# Tuning a nanobody against a cupin domain

The starting design is a nanobody that sits across the strands and neighbouring loops of a cupin domain-containing protein from Actinomycetota. Every structure and effect on binding described here is predicted by computation, not measured.

Target: MERWHLPSIEANGKREPRVLFSRPGCRAVLIDLNAGDELGAHRLHEHAVVEVVSGRLGLGVDGHDVECDAGTLLTFTPGETRSVRALEASRLLLLLAPWPGEGHFRDGEDADPKRMPANAAAPPLAP

Starting nanobody: DVQLVESGGGLVQPGGSLRLSCAASESIAGILFLAWYRQGPGEQRELVAVIARSLTTVYADSVKGRFTISRDNAKNMVYLLMSNLRPEDTAVYYCNRSKDGPWGQGTQVTVSS

In silico complex, binder last:
Amino acid sequence: MERWHLPSIEANGKREPRVLFSRPGCRAVLIDLNAGDELGAHRLHEHAVVEVVSGRLGLGVDGHDVECDAGTLLTFTPGETRSVRALEASRLLLLLAPWPGEGHFRDGEDADPKRMPANAAAPPLAP
Amino acid sequence: DVQLVESGGGLVQPGGSLRLSCAASESIAGILFLAWYRQGPGEQRELVAVIARSLTTVYADSVKGRFTISRDNAKNMVYLLMSNLRPEDTAVYYCNRSKDGPWGQGTQVTVSS
Repeated sequence: MERWHLPSIEANGKREPRVLFSRPGCRAVLIDLNAGDELGAHRLHEHAVVEVVSGRLGLGVDGHDVECDAGTLLTFTPGETRSVRALEASRLLLLLAPWPGEGHFRDGEDADPKRMPANAAAPPLAP
Repeated sequence: DVQLVESGGGLVQPGGSLRLSCAASESIAGILFLAWYRQGPGEQRELVAVIARSLTTVYADSVKGRFTISRDNAKNMVYLLMSNLRPEDTAVYYCNRSKDGPWGQGTQVTVSS
């Protein structure tokens, strides 16, 4: 069993997405945003579950926009386009399943792990 | 697809004020975020201010207390009131929904003595 306490994880000075874990079937990523930060429109190959751990942000999904605060859980299907903007300092948990999704690493696509962006890791709490 | 057209730029002295306007081709009432960005000579485009549909605002640290973003959904307009202008505010200013474009022509603001 591995355990994280998401609100208490220290902010990363680099502000890059941080992998909590990545396994066949499921990947978990922690995302910290400053007020005004924007994640542009993205499409994913996986089903995605997003939880707002702290803060407040808005999401745009195919012309439907919502503001979300801490405790909000959101789901997205593969290929759904979404964008995110933080209204204040915010922390998101992103779960991707199944990992990797169909077509993430396709035949004829160079899926060299060394070429994927290296993500910082947020290690679990000590037992 | 909504078109956003910037206007109101010009030459202004340091400490002066200017109001930029952004006219939308369609209703903005349902648009969650409207924002002003700027790009100075040789610089990357940067966020200046955001206004949400709820009217919550976010400002870049460099403009807090000097700039005010507003939206008028009845007129399909977004405004940026700039006060106490400084030479470093010199840039082309753009109105957009997001950083992903498409970008209009922008409106030039020049702060020079």

Numbering is sequential along each chain, rather than by an antibody scheme, and all mutations are in the binder.

In CDR1, Leu32 rests on target Gly58 and Asp65, and Phe33 on target Gly58, Arg85 and Leu87. In CDR2, Arg53 and Ser54 hydrogen-bond to target Asp65 and Glu67 respectively, while Val50 and Val58 add packing. CDR3 meets the target's Glu38 loop. Framework Tyr37 hydrogen-bonds to target Glu38 and Arg85, and framework Leu47 lies against target Gly36.

## The three CDRs

Round 1 tests Val58Ala, shortening a side chain that touches target Ala35, Gly36 and Leu87. The variant is predicted to bind more weakly, so the starting design remains the current lead. No reliable pose emerges, although lost hydrophobic contact may matter in this background.

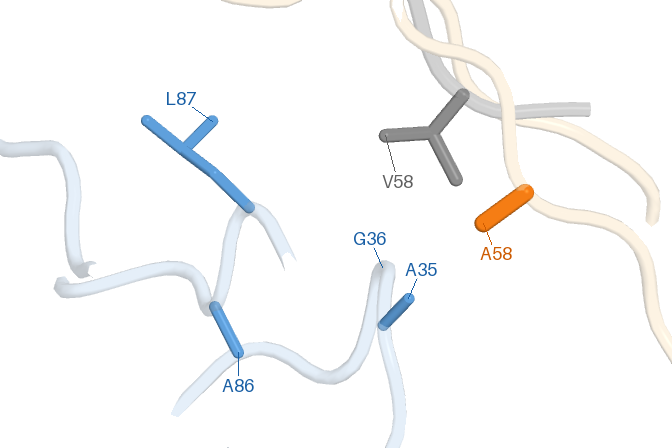
Val58Ala near target Ala35, Gly36 and Leu87, with the old side chain gray, the new one orange and target residues blue. These views use one predicted model apiece and draw its polar contacts as dashes; the text counts only contacts that most of the models share.

Round 2 pairs Arg53Leu with Lys99Glu. Arg53 hydrogen-bonds to the backbone of target Asp65, while Lys99 packs against and hydrogen-bonds to target Glu38. Predicted affinity increases, and both mutations are kept.

Leu53 only grazes target Gly63 and Asp65, and Glu99 retains a backbone hydrogen bond to Glu38 despite their like charges. The pose shifts: binder Leu32 trades target Gly58 for Leu59, Gly60 and Ser83, Phe33 leaves target Leu87, and Tyr37 releases target Glu38. Removing a positive charge near target Arg15 may help, but neither mutation can be credited alone.

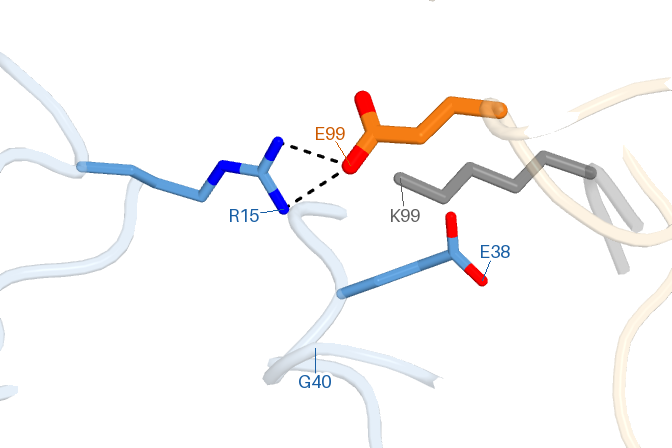
Lys99Glu beside target Arg15, Glu38 and Gly40.

Round 3 combines Leu32Gln, Phe33Tyr and Val50Glu. Leu32 covers the patch around target Gly60, Phe33 touches target Gly58 and Ser83 through Arg85, and Val50 also meets Arg85. The variant ranks far lower and cannot be placed with confidence. Burying more polar groups is probably costly, though the blame cannot be divided.

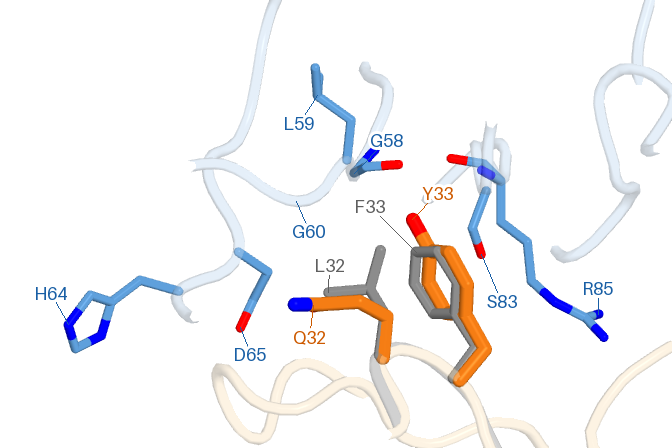
Phe33Tyr and Leu32Gln, overlaid on the earlier pose, near target Gly58, Gly60 and Arg85.

Round 4 applies Ser98Thr to a residue that hydrogen-bonds to target Glu38. The mutation is predicted to be tolerated, but is not adopted. Threonine keeps the bond, presumably because it also carries a hydroxyl.

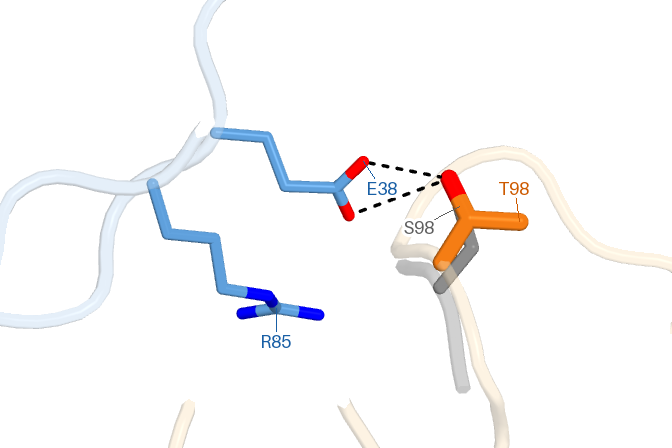
Ser98Thr with target Glu38 and Arg85.

## The strand surface around target Gly58

Round 5 introduces Leu32Ile, Ala52Met and Ser54Lys. Leu32 touches target Leu59, Gly60, Asp65 and Ser83; Ala52 scarcely reaches Asp65, and Ser54 hydrogen-bonds to it. The variant is predicted to bind more tightly and becomes the current lead.

Met52 spreads over target Gly58, Asp65 and Leu87, while Lys54 lies along Asp65 and keeps a backbone hydrogen bond to it. Ile32 touches only target Gly60, Phe33 gains target Leu59, and binder Asp100 approaches the similarly charged target Glu38. Methionine may fill vacant space and lysine may suit the acidic strand, but this round does not separate the contributions.

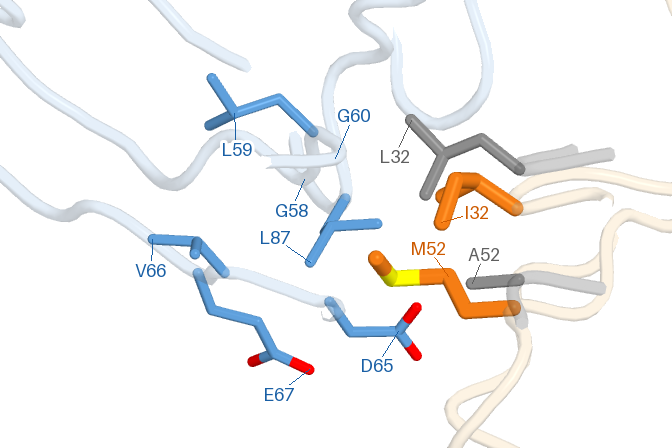
Leu32Ile and Ala52Met against target Gly58, Gly60, Asp65 and Leu87.

Round 6 makes the reversion Ile32Leu, at the contact with target Gly60. Predicted affinity decreases, so isoleucine stays. Leucine recovers target Leu59, Asp65 and Ser83, while Phe33 loses Leu59. A residue with more contacts is thus not necessarily preferable; isoleucine's shape may fit better beside its neighbours.

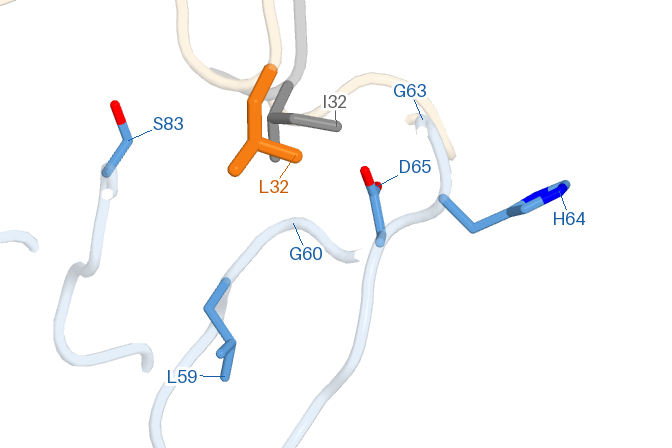
Ile32Leu among target Leu59, Gly60, Asp65 and Ser83.

Round 7 brings together Phe33Met, Leu53Asn and Ser98Tyr. Phe33 spans target Gly58, Leu59 and Ser83 through Arg85, Leu53 now has a backbone hydrogen bond to target Asp65, and Ser98 bonds to target Glu38. The combination is predicted to be very damaging and yields no dependable pose. Losing the flat ring or crowding position 98 could be responsible.

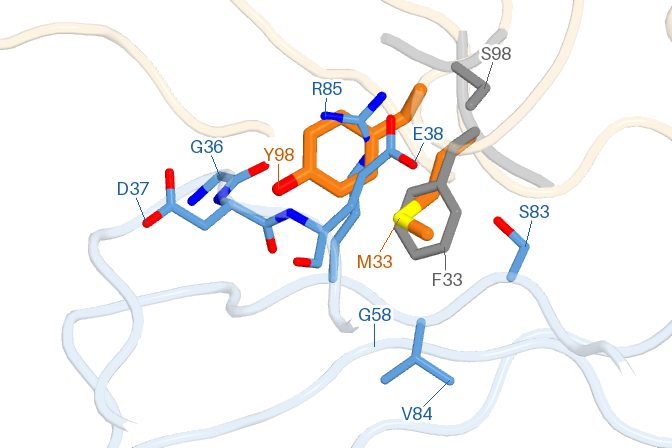
Phe33Met and Ser98Tyr, overlaid on the earlier pose, near target Glu38, Gly58 and Arg85.

## CDR3 and the target's Glu38 loop

Round 8 tests Lys54Arg, Arg97Asn and Glu99Arg. Lys54 contacts target Asp65, and Arg97 makes a backbone hydrogen bond to target Arg85. Glu99, still against target Glu38, now forms a salt bridge with target Arg15. The variant ranks lower and is set aside.

Arg54 adds a salt bridge to Asp65, but Asn97 hardly touches Arg85, and Arg99 places a positive charge beside Arg15. Repulsion and lost bonds in CDR3 plausibly outweigh the new ion pair.

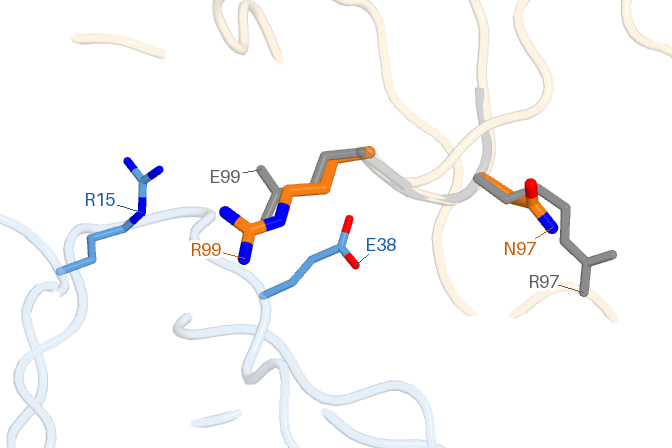
Glu99Arg and Arg97Asn with target Arg15 and Glu38.

Round 9, Asp100Asn, neutralizes a carboxylate close to target Glu38. Predicted affinity is about unchanged, and the current lead keeps aspartate. Asn100 only brushes Glu38, and the absence of a gain suggests that the like charges cost little overall.

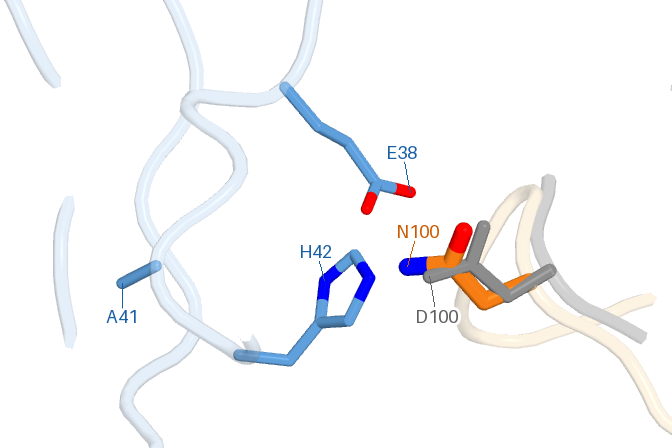
Asp100Asn near target Glu38, Ala41 and His42.

## Packing around target Arg85 and Leu87

Round 10 pairs Phe33Leu, which replaces the ring between target Gly58 and Arg85, with Leu53Thr, at the backbone hydrogen bond to target Asp65. The variant is predicted to bind far more weakly. It adopts a different pose, with Leu33 on target His42 and Thr53 on target Pro17. The ring may anchor the original pose, although threonine could also disturb it.

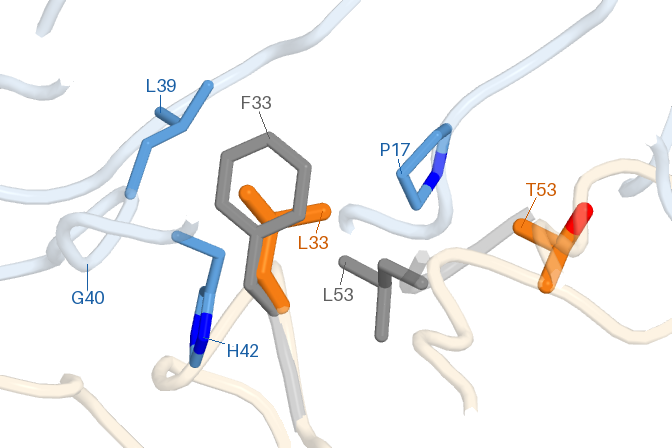
Phe33Leu and Leu53Thr near target Pro17 and His42, with the old binder laid onto the new pose.

Round 11 combines Leu53Gly, Val58Pro and Arg97His. Leu53 and Arg97 make backbone hydrogen bonds to target Asp65 and Arg85 respectively, and Val58 touches target Ala35 and Leu87. Predicted affinity decreases sharply, and the pose is uncertain. Glycine loosens a backbone and proline constrains it, so distortion of CDR2 is one possible cause.

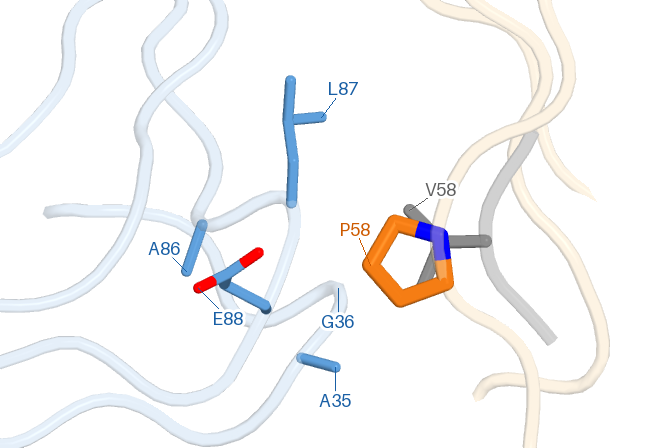
Val58Pro, overlaid on the earlier pose, near target Ala35 and Leu87.

Round 12 couples Val50Ala, at the contact with target Arg85, with Leu53Thr, beside target Asp65. The variant ranks far lower. Both new residues keep those contacts, but Phe33 leaves target Leu59, Ser83 and Val84 for Leu87. Val50 may help seat the ring, although Leu53Thr, shared with round 10, is also suspect.

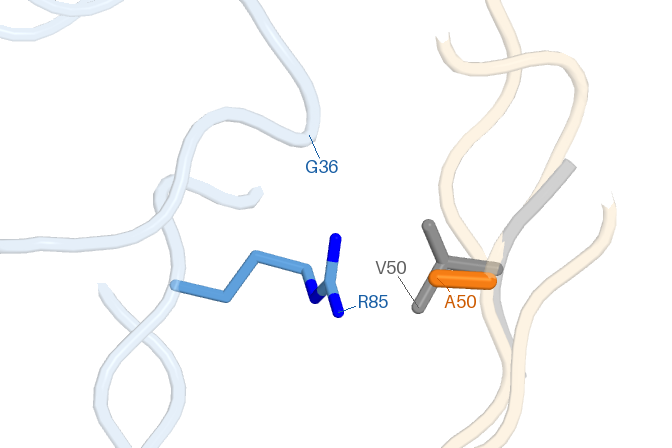
Val50Ala beside target Gly36 and Arg85.

Round 13 tries Ala35Gln and Val58Tyr. The binder's Ala35 just reaches target Arg85, while Val58 rests on the target's own Ala35 and Leu87. The pair is predicted to be strongly damaging, leaving the round 5 design as the current lead. Without a trustworthy pose, crowding by the larger side chains is only an inference.

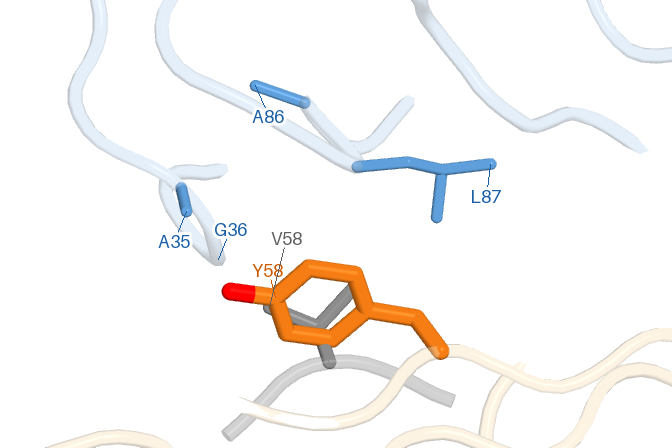
Val58Tyr with target Ala35, Gly36 and Leu87.

## CDR2 and CDR1 along the target strands

Round 14 makes Leu53Arg, restoring the starting residue where leucine has a backbone hydrogen bond to target Asp65. The mutation is predicted to be advantageous and joins the current lead. Arg53 packs against Asp65 and forms a salt bridge with it, Lys54 gains one with target Glu67, and Ile32 leaves target Gly60. Charge complementarity is the likely reason. This hints that Lys99Glu drove the gain in round 2, though the background has since changed.

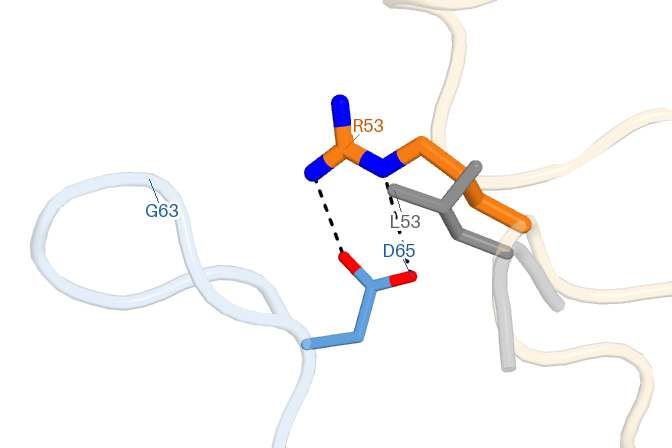
Leu53Arg beside target Gly63 and Asp65.

Round 15 revisits Val58Ala, with valine touching target Ala35 and Leu87. This time it ranks about the same, and valine is retained. Alanine reaches both partners, Arg53 gains a hydrogen bond to the backbone of target Gly63, and binder Thr56 settles against target Glu67 and Leu87. The remodelled CDR2 may compensate in a way that it could not in round 1.

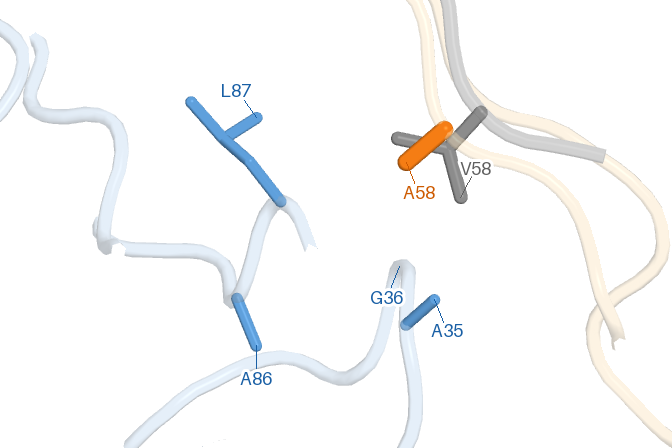
Val58Ala near target Ala35, Ala86 and Leu87.

Round 16 applies Ala29Ser and Leu34Met to CDR1 residues that lack persistent target contacts. The pair is predicted to be tolerated and is not carried forward. Neither replacement engages the target steadily, which probably explains the neutral result.

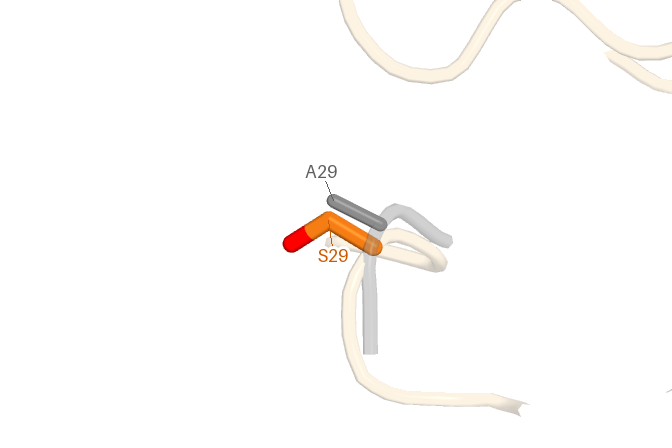
Ala29Ser, with no target residue close enough to draw.

Round 17 tests Phe33Tyr alone, adding a hydroxyl to the ring that lies on target Gly58, Ser83, Val84 and Arg85. The variant is predicted to bind far more weakly and has no reliable pose. The site probably lacks either room or a hydrogen-bonding partner for the hydroxyl, which could also account for round 3.

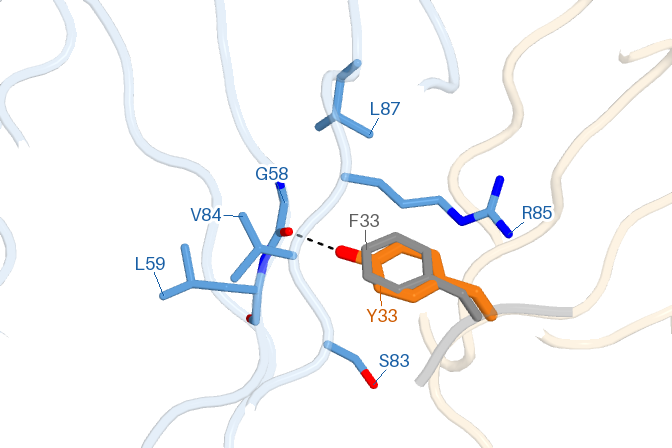
Phe33Tyr among target Gly58, Ser83, Val84 and Arg85.

## The whole interface

The best design is that of round 14, which ranks far higher than the start. It carries Leu32Ile, Ala52Met, Ser54Lys and Lys99Glu, with position 53 back at arginine, and its interface is predicted with confidence.

Final nanobody: DVQLVESGGGLVQPGGSLRLSCAASESIAGIIFLAWYRQGPGEQRELVAVIMRKLTTVYADSVKGRFTISRDNAKNMVYLLMSNLRPEDTAVYYCNRSEDGPWGQGTQVTVSS

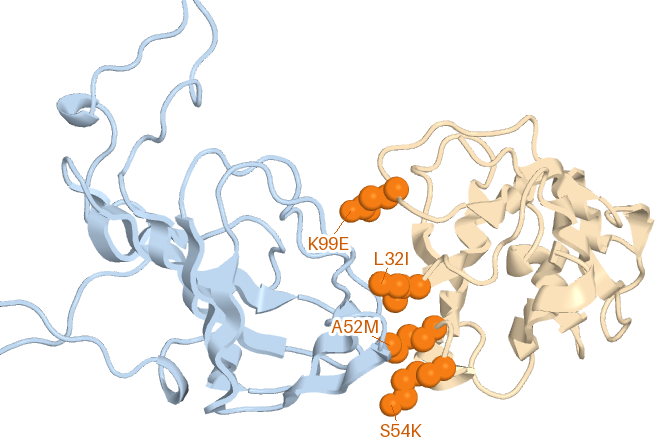
The final complex, with the target pale blue, the binder pale orange and side chains that differ from the start as orange spheres.

The predictions favor a hydrophobic centre built on binder Phe33, lying over target Gly58 and Ser83 through Arg85. Around it, Val50 meets target Arg85, Met52 reaches target Gly58, Asp65 and Leu87, and isoleucine is preferred to leucine at position 32. Binder position 58 suits a small nonpolar side chain against target Ala35 and Leu87.

At the edges, the predictions favor complementary charges: binder Arg53 and Lys54 opposite target Asp65 and Glu67, and binder Glu99 opposite target Arg15. In CDR3, Arg97 keeps a backbone hydrogen bond to target Arg85, and either serine or threonine at position 98 bonds to target Glu38.

The clearest thing to avoid is tyrosine at binder position 33. On the less certain evidence of combined mutations, the predictions also disfavor other replacements of Phe33 or Val50, threonine at 53, proline or a bulky ring at 58, and a positive charge at 99.